Side chain changes in a nanobody against the putative sulfurtransferase TusA

The target, bacterial putative sulfurtransferase TusA or a domain of it: MTVRPDAELDLRGVSCPFNFVKTKLKLDTMEEGEVLAILLDDGEPIRNVPQSLRNEGHTIVSQEQTEQMHRVVIRKGGDD

The starting binder, a nanobody of 119 residues: QWQLVESGGGLVQAGGSLRLSCTASGFTIRRVFIGWYRQTAGNEREWVAFIFTDGSTLYADSVKGRFTISRDNAKNTVYLQMNSLKPEDTAVYYCAALYLIPGELSAYWGQGTPVTVSS

The two are predicted to dock like this:
């Protein structure tokens, strides 16, 4: 499953909600349909951030785990 | 030039209410992520509430159900309505415009407005 992201954001070490806030700010600079990859810590970040993004109309294309790091690939949804 | 001016702070009894205002000049508040933070002596600023460009909001657990952030675009102003205030809410409250630089979430701060909640 290899999707080439248009942007990448390393959010390891960033606590909630700032990981989500940073992701929203980054997505605001992108166009609908573009792909963002984010790196999240295990625990509260991976439990909360992907669902919050789905709730806002983005698509989680993939979510892969390597030990205590998660790589989440998001396709930007509409901004309306 | 950007300016954020907080107002509305003061002394209030526990259980009371207070509304803080943050008025922007030099930019349009609707196009920017706005947050309220607070700071007690000897501590780092802690986030309280955010309002995003799409109007969605987030609250710190310690204030959920008691505080409400809102935006009035016509007045270029963001509000923080604080109800059921407790002594632990005593702090200097700061308004901030949030932005991203490579690898860092950064903020442009207002001057702060002090709030004291007495028991």
């Amino acid at each position: 499953m290899t999707v080439r992201p248009d942007a990448e954001l390393d959010l390891r070490g960033v606590s909630c909600p700032f990981n989500f806030v940073k992701t929203k700010l980054k997505l605001d600079t992108m166009e609908e349909g573009e792909v963002l990859a984010i790196l999240l810590d295990d625990g509260e970040p991976i439990r909360n951030v992907p669902q919050s993004l789905r709730n806002e109309g983005h698509t989680i294309v993939s979510q892969e785990q390597t030990e205590q790091m998660h790589r989440v690939v998001i396709r930007k949804g509409g901004d309306d | 030039q950007w300016q954020l001016v907080e107002s509305g702070g003061g002394l209030v009894q526990a259980g009371g209410s207070l509304r803080l205002s943050c008025t922007a000049s030099g930019f349009t508040i609707r196009r920017v992520f706005i947050g309220w933070y607070r700071q007690t002596a000897g501590n780092e600023r802690e986030w309280v509430a955010f309002i995003f460009t799409d109007g969605s909001t987030l609250y710190a657990d310690s204030v959920k159900g008691r505080f409400t952030i809102s935006r009035d675009n016509a007045k270029n102003t963001v509000y923080l309505q604080m109800n059921s205030l407790k002594p632990e809410d005593t702090a200097v409250y700061y308004c901030a415009a949030l932005y991203l630089i490579p690898g860092e979430l950064s903020a442009y701060w207002g001057q702060g407005t002090p709030v004291t909640v007495s028991s």

The site is mostly helical. Target residues P17, F18, F20, V21 and L25 form a nonpolar patch, accompanied by the lysines K22, K24 and K26 and the acids D28 and E56. Numbering runs sequentially along each chain and follows no antibody scheme. The structures and the effects of all sequence changes are computed, not measured.

In the starting binder, F33 of the first binding loop, CDR1, lies against target K24, L25 and D28, while framework W47 covers target P17 and F18. From CDR2, F50 meets target F18 and V21, F52 meets target V21 and K24, and L58 rests on target F20. Binder T53 hydrogen bonds to target D28, and binder D54 forms a salt bridge with target K24, close to the like charge of target E56. From CDR3, L100 lies along target K22, L25 and K26, and L105 touches target V21 and K22. Every change is made in the binder, and each variant is built on and compared with the best design so far.

1. With F33→N and L98→G installed, the nanobody is predicted to be an inferior binder. Asparagine offers far less surface than the ring that lay against target K24, L25 and D28, and glycine removes a leucine that only grazed target V21 and L25. The variant cannot be placed reliably on the target. The lost ring is the likelier cause, though the changes are not separated here, and the starting design stays.

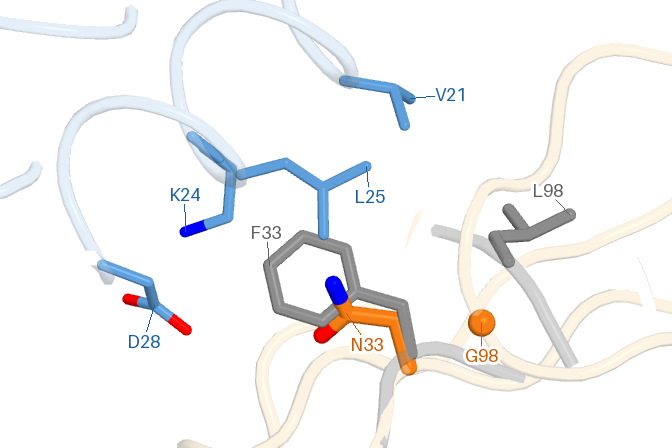
F33→N and L98→G laid onto the earlier pose near target V21, K24, L25 and D28, with old side chains gray, new ones orange and target residues blue. Throughout, dashed lines are the polar contacts of just the one model drawn; the description keeps to bonds found in a majority of the models.

2. What F33→Y and D54→S produce is weaker predicted binding. Tyrosine adds a hydroxyl to the ring beside target K24, L25 and D28, while serine removes the charge that paired with target K24. Any relief from repulsion by target E56 seems too small to compensate. No dependable arrangement of the complex emerges, and neither change is kept.

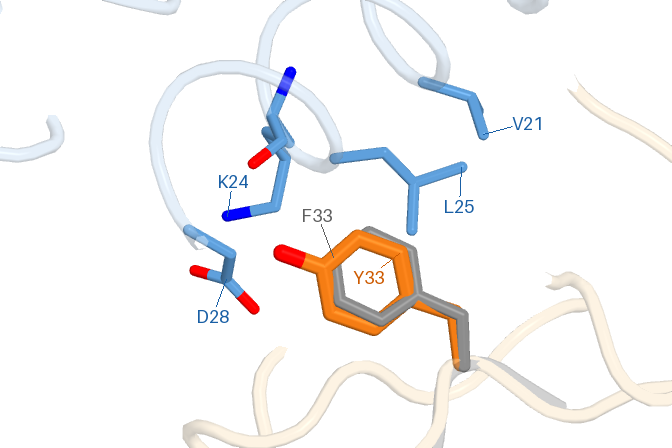
F33→Y laid onto the earlier pose, with target V21, K24, L25 and D28.

3. In the prediction, S56→H and L100→D render the binder less sticky toward the target. Binder S56 only brushed target K24 and E56, whereas L100 lay along target K22, L25 and K26. An acid might seem suited to those lysines, but their stems are hydrocarbon and, like target L25, may prefer a leucine neighbor. The variant's placement is uncertain, and histidine may share the blame. Both changes are dropped.

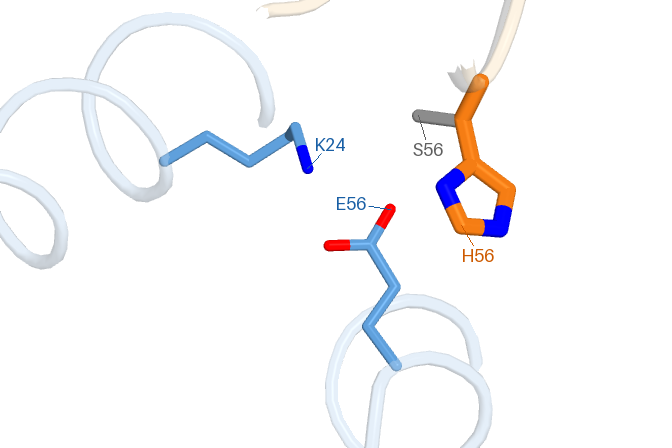
S56→H laid onto the earlier pose, with target K24 and E56.

4. The L98→F, Y99→M form of the binder is expected to grip the target less tightly. Both original residues sat at the margin, L98 near target V21 and L25, and Y99 near target L25. A bulkier side chain at 98 could disturb CDR3, but without a trustworthy structure the contacts offer no explanation. The starting design remains the best so far.

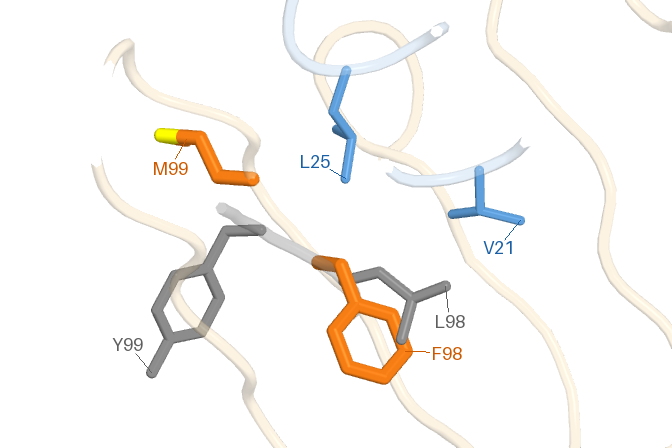
L98→F and Y99→M laid onto the earlier pose, with target V21 and L25.

5. With F52→Q and S56→Q in place, the nanobody is predicted to be a far inferior binder. Its F52 ring covered target V21 and K24, while S56 contributed little. A flexible, polar glutamine is a poor substitute for a flat nonpolar face, which plausibly explains the loss, although the change at 56 may contribute. The variant finds no clear seat on the target and is set aside.

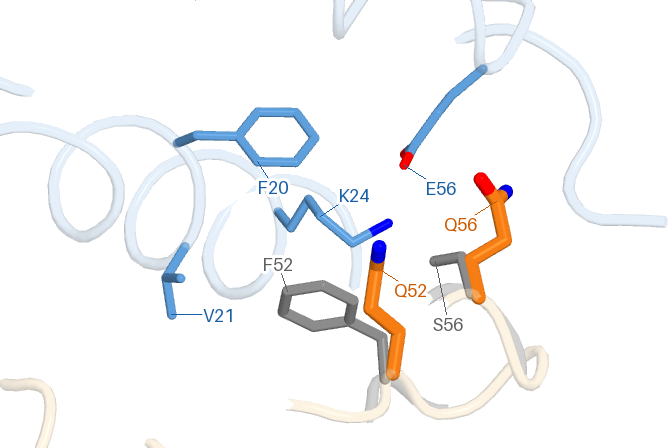
F52→Q and S56→Q laid onto the earlier pose, with target F20, V21, K24 and E56.

6. What S56→L and G103→D produce is tighter predicted binding. Where serine hardly reached target K24 and E56, leucine settles against both and against target F20, extending the nonpolar contact. Where glycine merely skimmed target K22, aspartate has a backbone hydrogen bond to it, touches target L9 and forms a salt bridge with target K26. Either change could account for the gain, and both enter the best design so far.

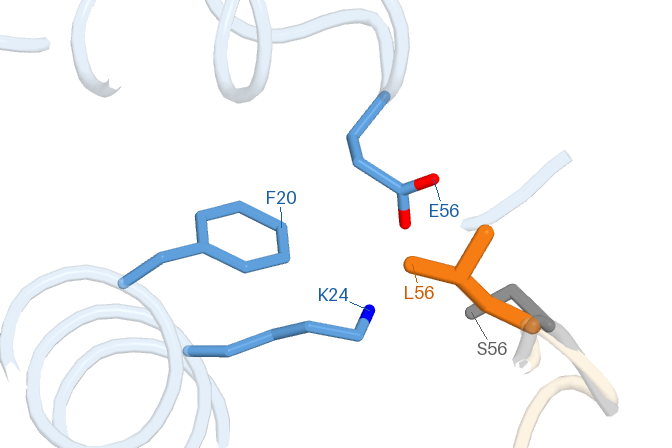
S56→L with target F20, K24 and E56.

7. As modelled, F33→W and L56→F render the binder far less sticky toward the target. Before the change, binder F33 rests on target K24 and L25, and binder L56 on target F20, K24 and E56. Both replacements are hydrophobic but larger, and the complex no longer takes a well-defined form. At least one position may have limited room. Neither change is retained.

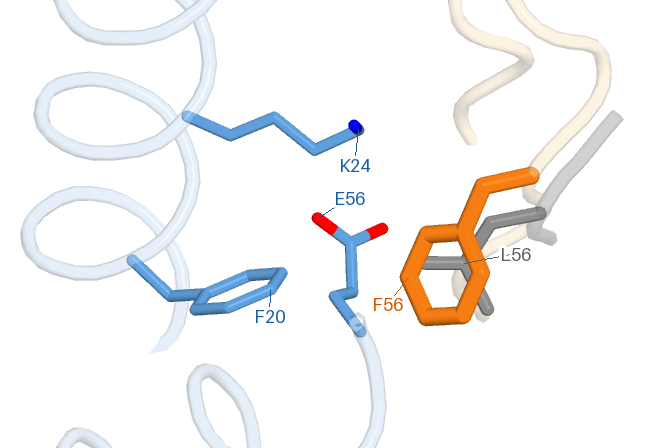
L56→F with target F20, K24 and E56.

8. The T28→P, P102→N form of the binder is predicted to grip the target more tightly. Neither position makes lasting contact with the target, before or after, but binder E104 gains a salt bridge with target K22. Proline restricts the backbone, so adding one to CDR1 or removing one from CDR3 may alter how the loops sit. Such an indirect effect cannot be assigned to either change alone. Both are carried forward.

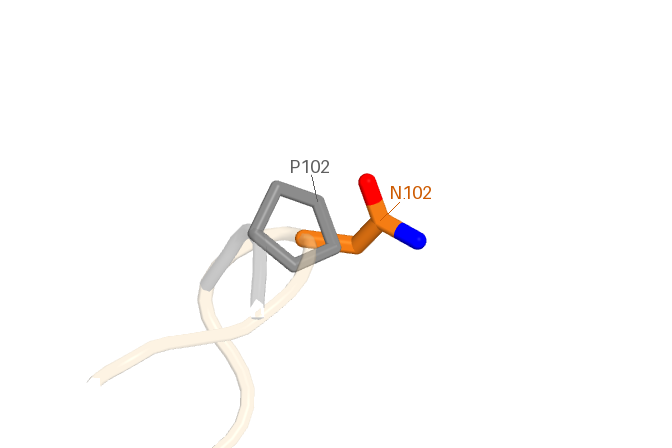
P102→N, with no target residue close enough to be drawn.

9. With L58→T installed, the nanobody is expected to be a far inferior binder. Leucine rested on target F20, whereas the shorter, more polar threonine keeps no consistent contact. Binder L56 also loses its hold on target F20 and K24. Since this is a single change, it suggests that L58 both covers the target ring and helps seat its neighbor. Leucine stays.

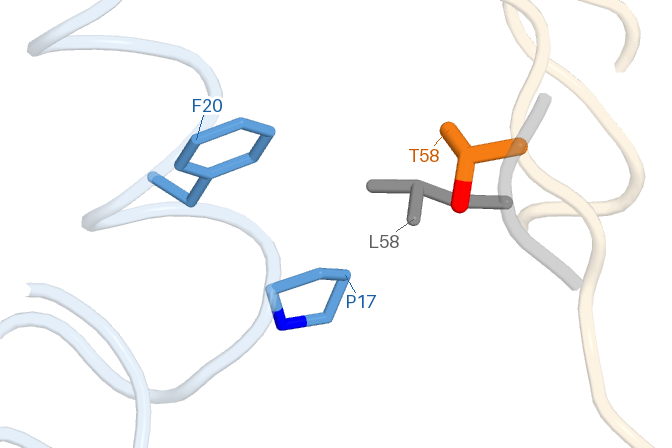
L58→T with target P17 and F20.

10. What L58→N produces is much weaker predicted binding. Asparagine touches target P17 in place of target F20. Meanwhile binder L56 leaves target K24, and the salt bridge from binder E104 to target K22 breaks. Asparagine roughly resembles leucine in shape, so its polarity is probably what suits this spot so poorly. The change is dropped.

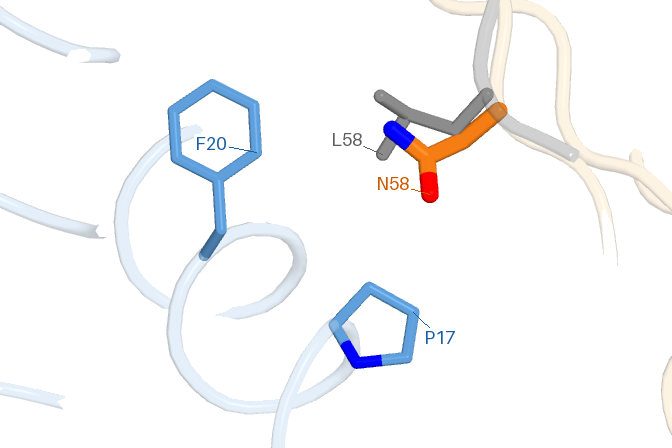
L58→N with target P17 and F20.

11. In the prediction, Y99→F and D103→E render the binder stickier toward the target. Position 99 sheds a hydroxyl and still only grazes target L25. Glutamate at 103 keeps the contact with target L9 and the backbone hydrogen bond to target K22, but lacks the salt bridge with target K26. Binder F52 also loses a contact it had acquired with target F20. The contacts therefore do not explain the gain. Both changes join the best design so far.

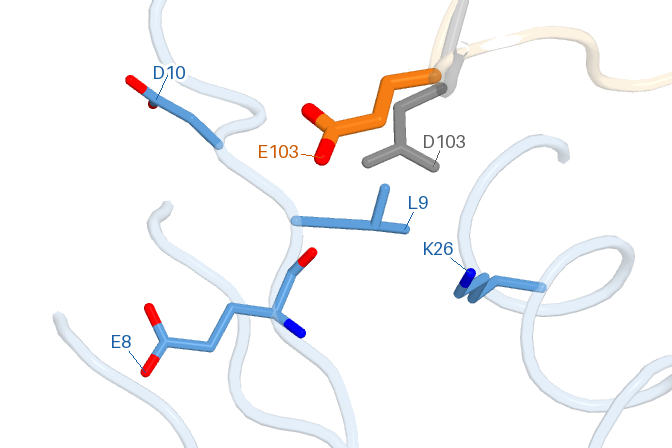
D103→E with target E8, L9, D10 and K26.

12. The I101→S, E104→Q form of the binder is computed to grip the target less tightly. Position 101 has no persistent target contact with either side chain. At 104, glutamine preserves the length of glutamate but removes its charge, and the salt bridge with target K22 fades to a light touch. That is the visible loss, although serine could also affect the loop. Neither change is kept.

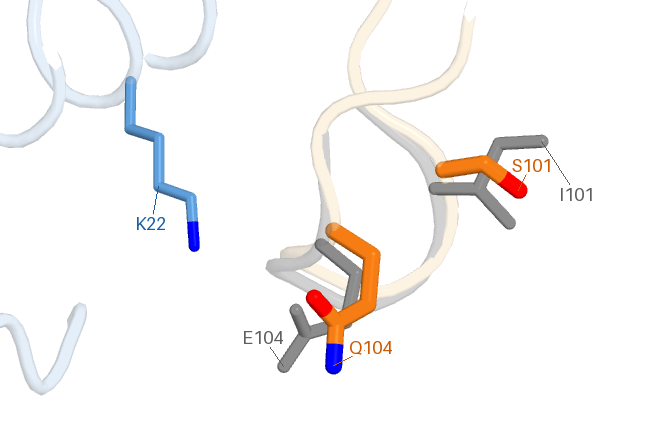
E104→Q and I101→S with target K22.

13. With L58→F and L100→W in place, the nanobody is predicted to be a far inferior binder. Its L58 fitted against target F20, and L100 against target K22, L25 and K26. The aromatic replacements are broader and more rigid, and the variant cannot be positioned with any certainty. Shape seems to matter as well as hydrophobicity at one or both positions, and the leucines remain.

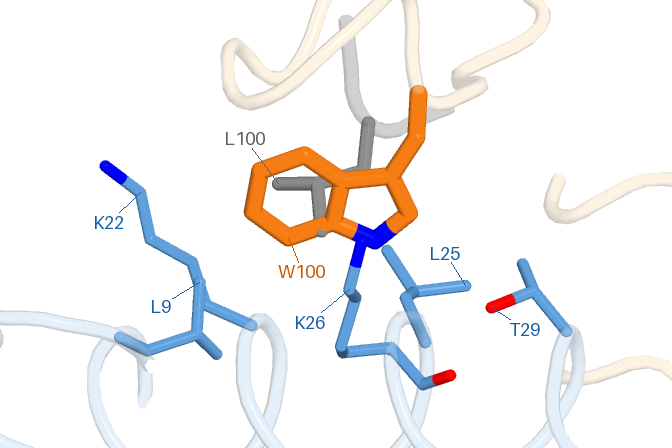
L100→W with target L9, K22, L25, K26 and T29.

14. What F33→M and L105→P produce is much weaker computed binding. Methionine keeps the contacts that F33 by now makes with target V21 and L25. Proline, however, gives up target F18 and V21 for target K22. Binder L56 parts from target K24, L100 from target K22, and E103 from target L9. Binder F52 regains target F20 and E103 forms a salt bridge with target K26, but these do not compensate. Distortion of CDR3 by proline is a reasonable, unproven reading, and both changes are discarded.

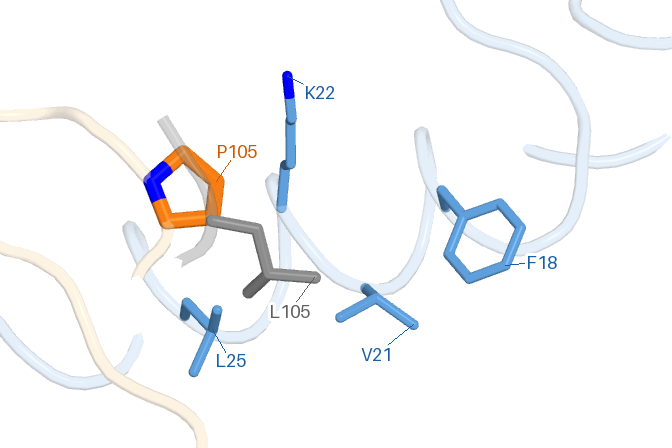
L105→P with target F18, V21, K22 and L25.

15. As modelled, L56→K renders the binder less sticky toward the target. Lysine could in principle pair with target E56, yet it only brushes that acid and forfeits leucine's contacts with target F20 and K24. The interface shifts: binder F33 gains target K24 and T53 hydrogen bonds to target D28, but L58 slides from target F20 to P17, and L105 leaves target F18 and V21. A positive charge probably sits poorly beside a nonpolar patch and another lysine. Leucine is retained.

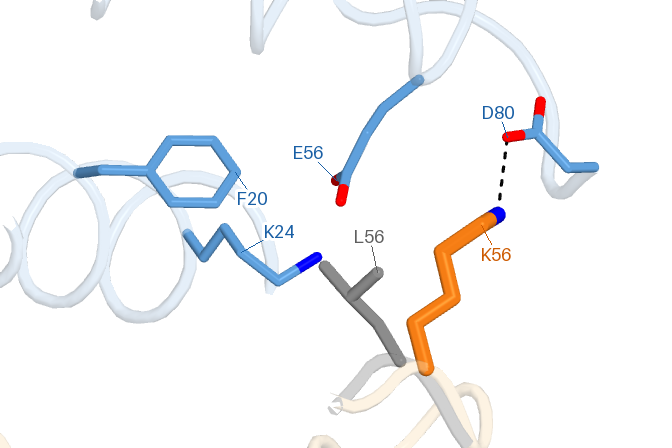
L56→K with target F20, K24, E56 and D80.

16. The L98→G form of the binder is predicted to grip the target more tightly. Leucine by this stage has no stable target contact. Glycine lightly touches target L25, and binder F52 regains target F20. Removing the side chain may let the loops settle better, consistent with the loss when variant 4 included a larger residue here. The result also points toward F33→N as the problem in variant 1, though the surrounding sequence differs. Glycine is carried forward.

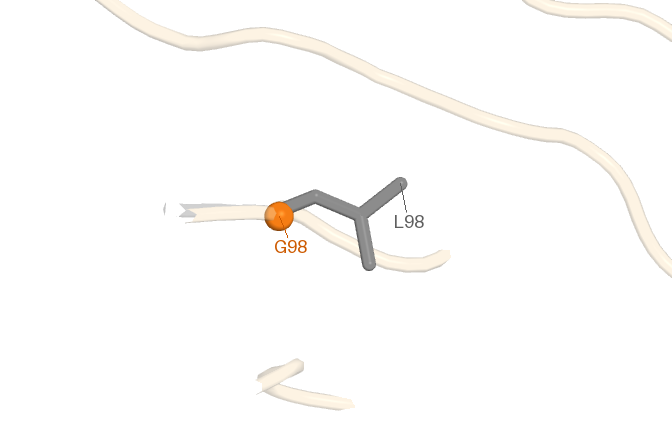
L98→G, with no target residue close enough to be drawn.

17. With F52→I and L56→F installed, the nanobody is expected to be a far inferior binder. Its F52 spanned target F20, V21 and K24, with L56 alongside on target F20 and K24. The pair still consists of one aromatic and one aliphatic side chain, yet no reliable complex results. The location of the ring seems to matter, though the two effects cannot be separated. Neither change is kept.

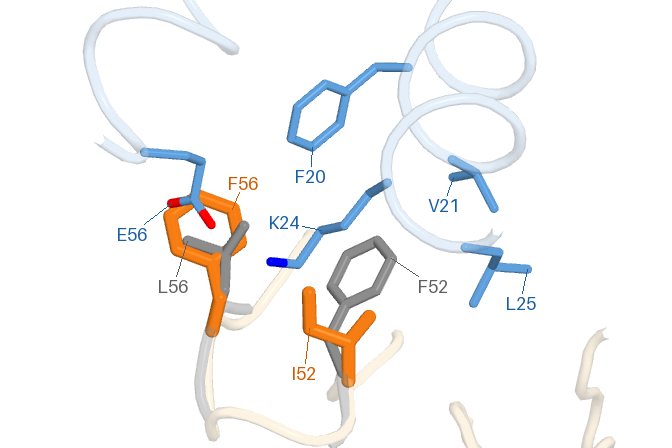
L56→F and F52→I laid onto the earlier pose, with target F20, V21, K24, L25 and E56.

18. What F52→D and L56→W produce is much weaker predicted binding. Aspartate puts a short, charged group where a ring covered target F20, V21 and K24, and tryptophan adds bulk where leucine met target F20 and K24. Burial of the charge and crowding are both plausible costs, but the binding geometry is too uncertain to tell. The best design so far is unchanged.

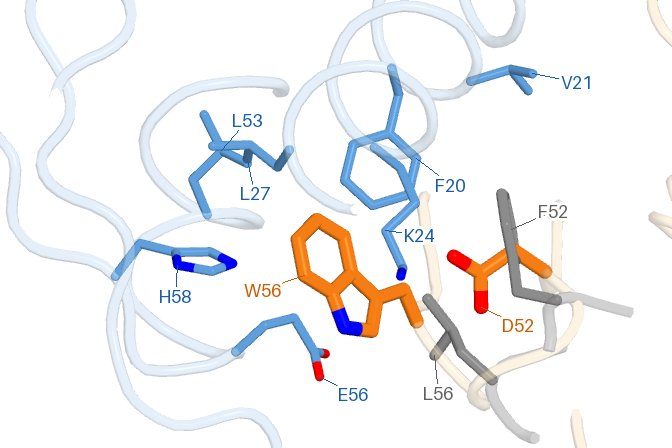
L56→W and F52→D with target F20, V21, K24, L27, L53, E56 and H58.

The best design overall is variant 16, which is predicted to bind far better than the start. It carries T28→P, S56→L, L98→G, Y99→F, P102→N and G103→E.

Its sequence: QWQLVESGGGLVQAGGSLRLSCTASGFPIRRVFIGWYRQTAGNEREWVAFIFTDGLTLYADSVKGRFTISRDNAKNTVYLQMNSLKPEDTAVYYCAAGFLINEELSAYWGQGTPVTVSS

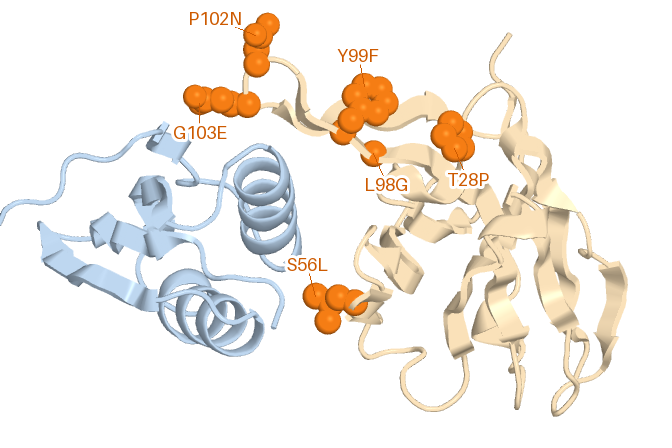
The whole final complex, with the target pale blue, the binder pale orange and the side chains that differ from the start as orange spheres.

Against this target, the predictions favor a closely fitted nonpolar surface over the helical patch. Aromatic binder residues supply much of it: F33 on target V21 and L25, F52 on target F20, V21 and K24, and the unvaried W47 and F50 around target F18. Binder leucines complete it, with L56 and L58 at target F20, L100 along target K22, L25 and K26, and L105 on target F18 and V21. The case for leucine is clearest at 56 and 58, where single changes test it.

Around that surface, the favored designs place acids near the target's lysines. Binder D54 pairs with target K24, E103 touches target L9 and has a backbone hydrogen bond to target K22, and E104 pairs with target K22 in some designs. Glycine is favored over leucine at binder position 98, while P28, F99 and N102 have support only as members of paired changes.

The predictions argue against polar or charged replacements for binder L56 and L58. With less certainty, because the changes come in pairs, they also argue against replacing F33 or F52, placing aromatic rings at 56, 58, 98 or 100, putting an acid at 100 or a proline at 105, and neutralizing D54 or E104. What they favor is nonpolar side chains sized to fit the patch, with acids at its rim.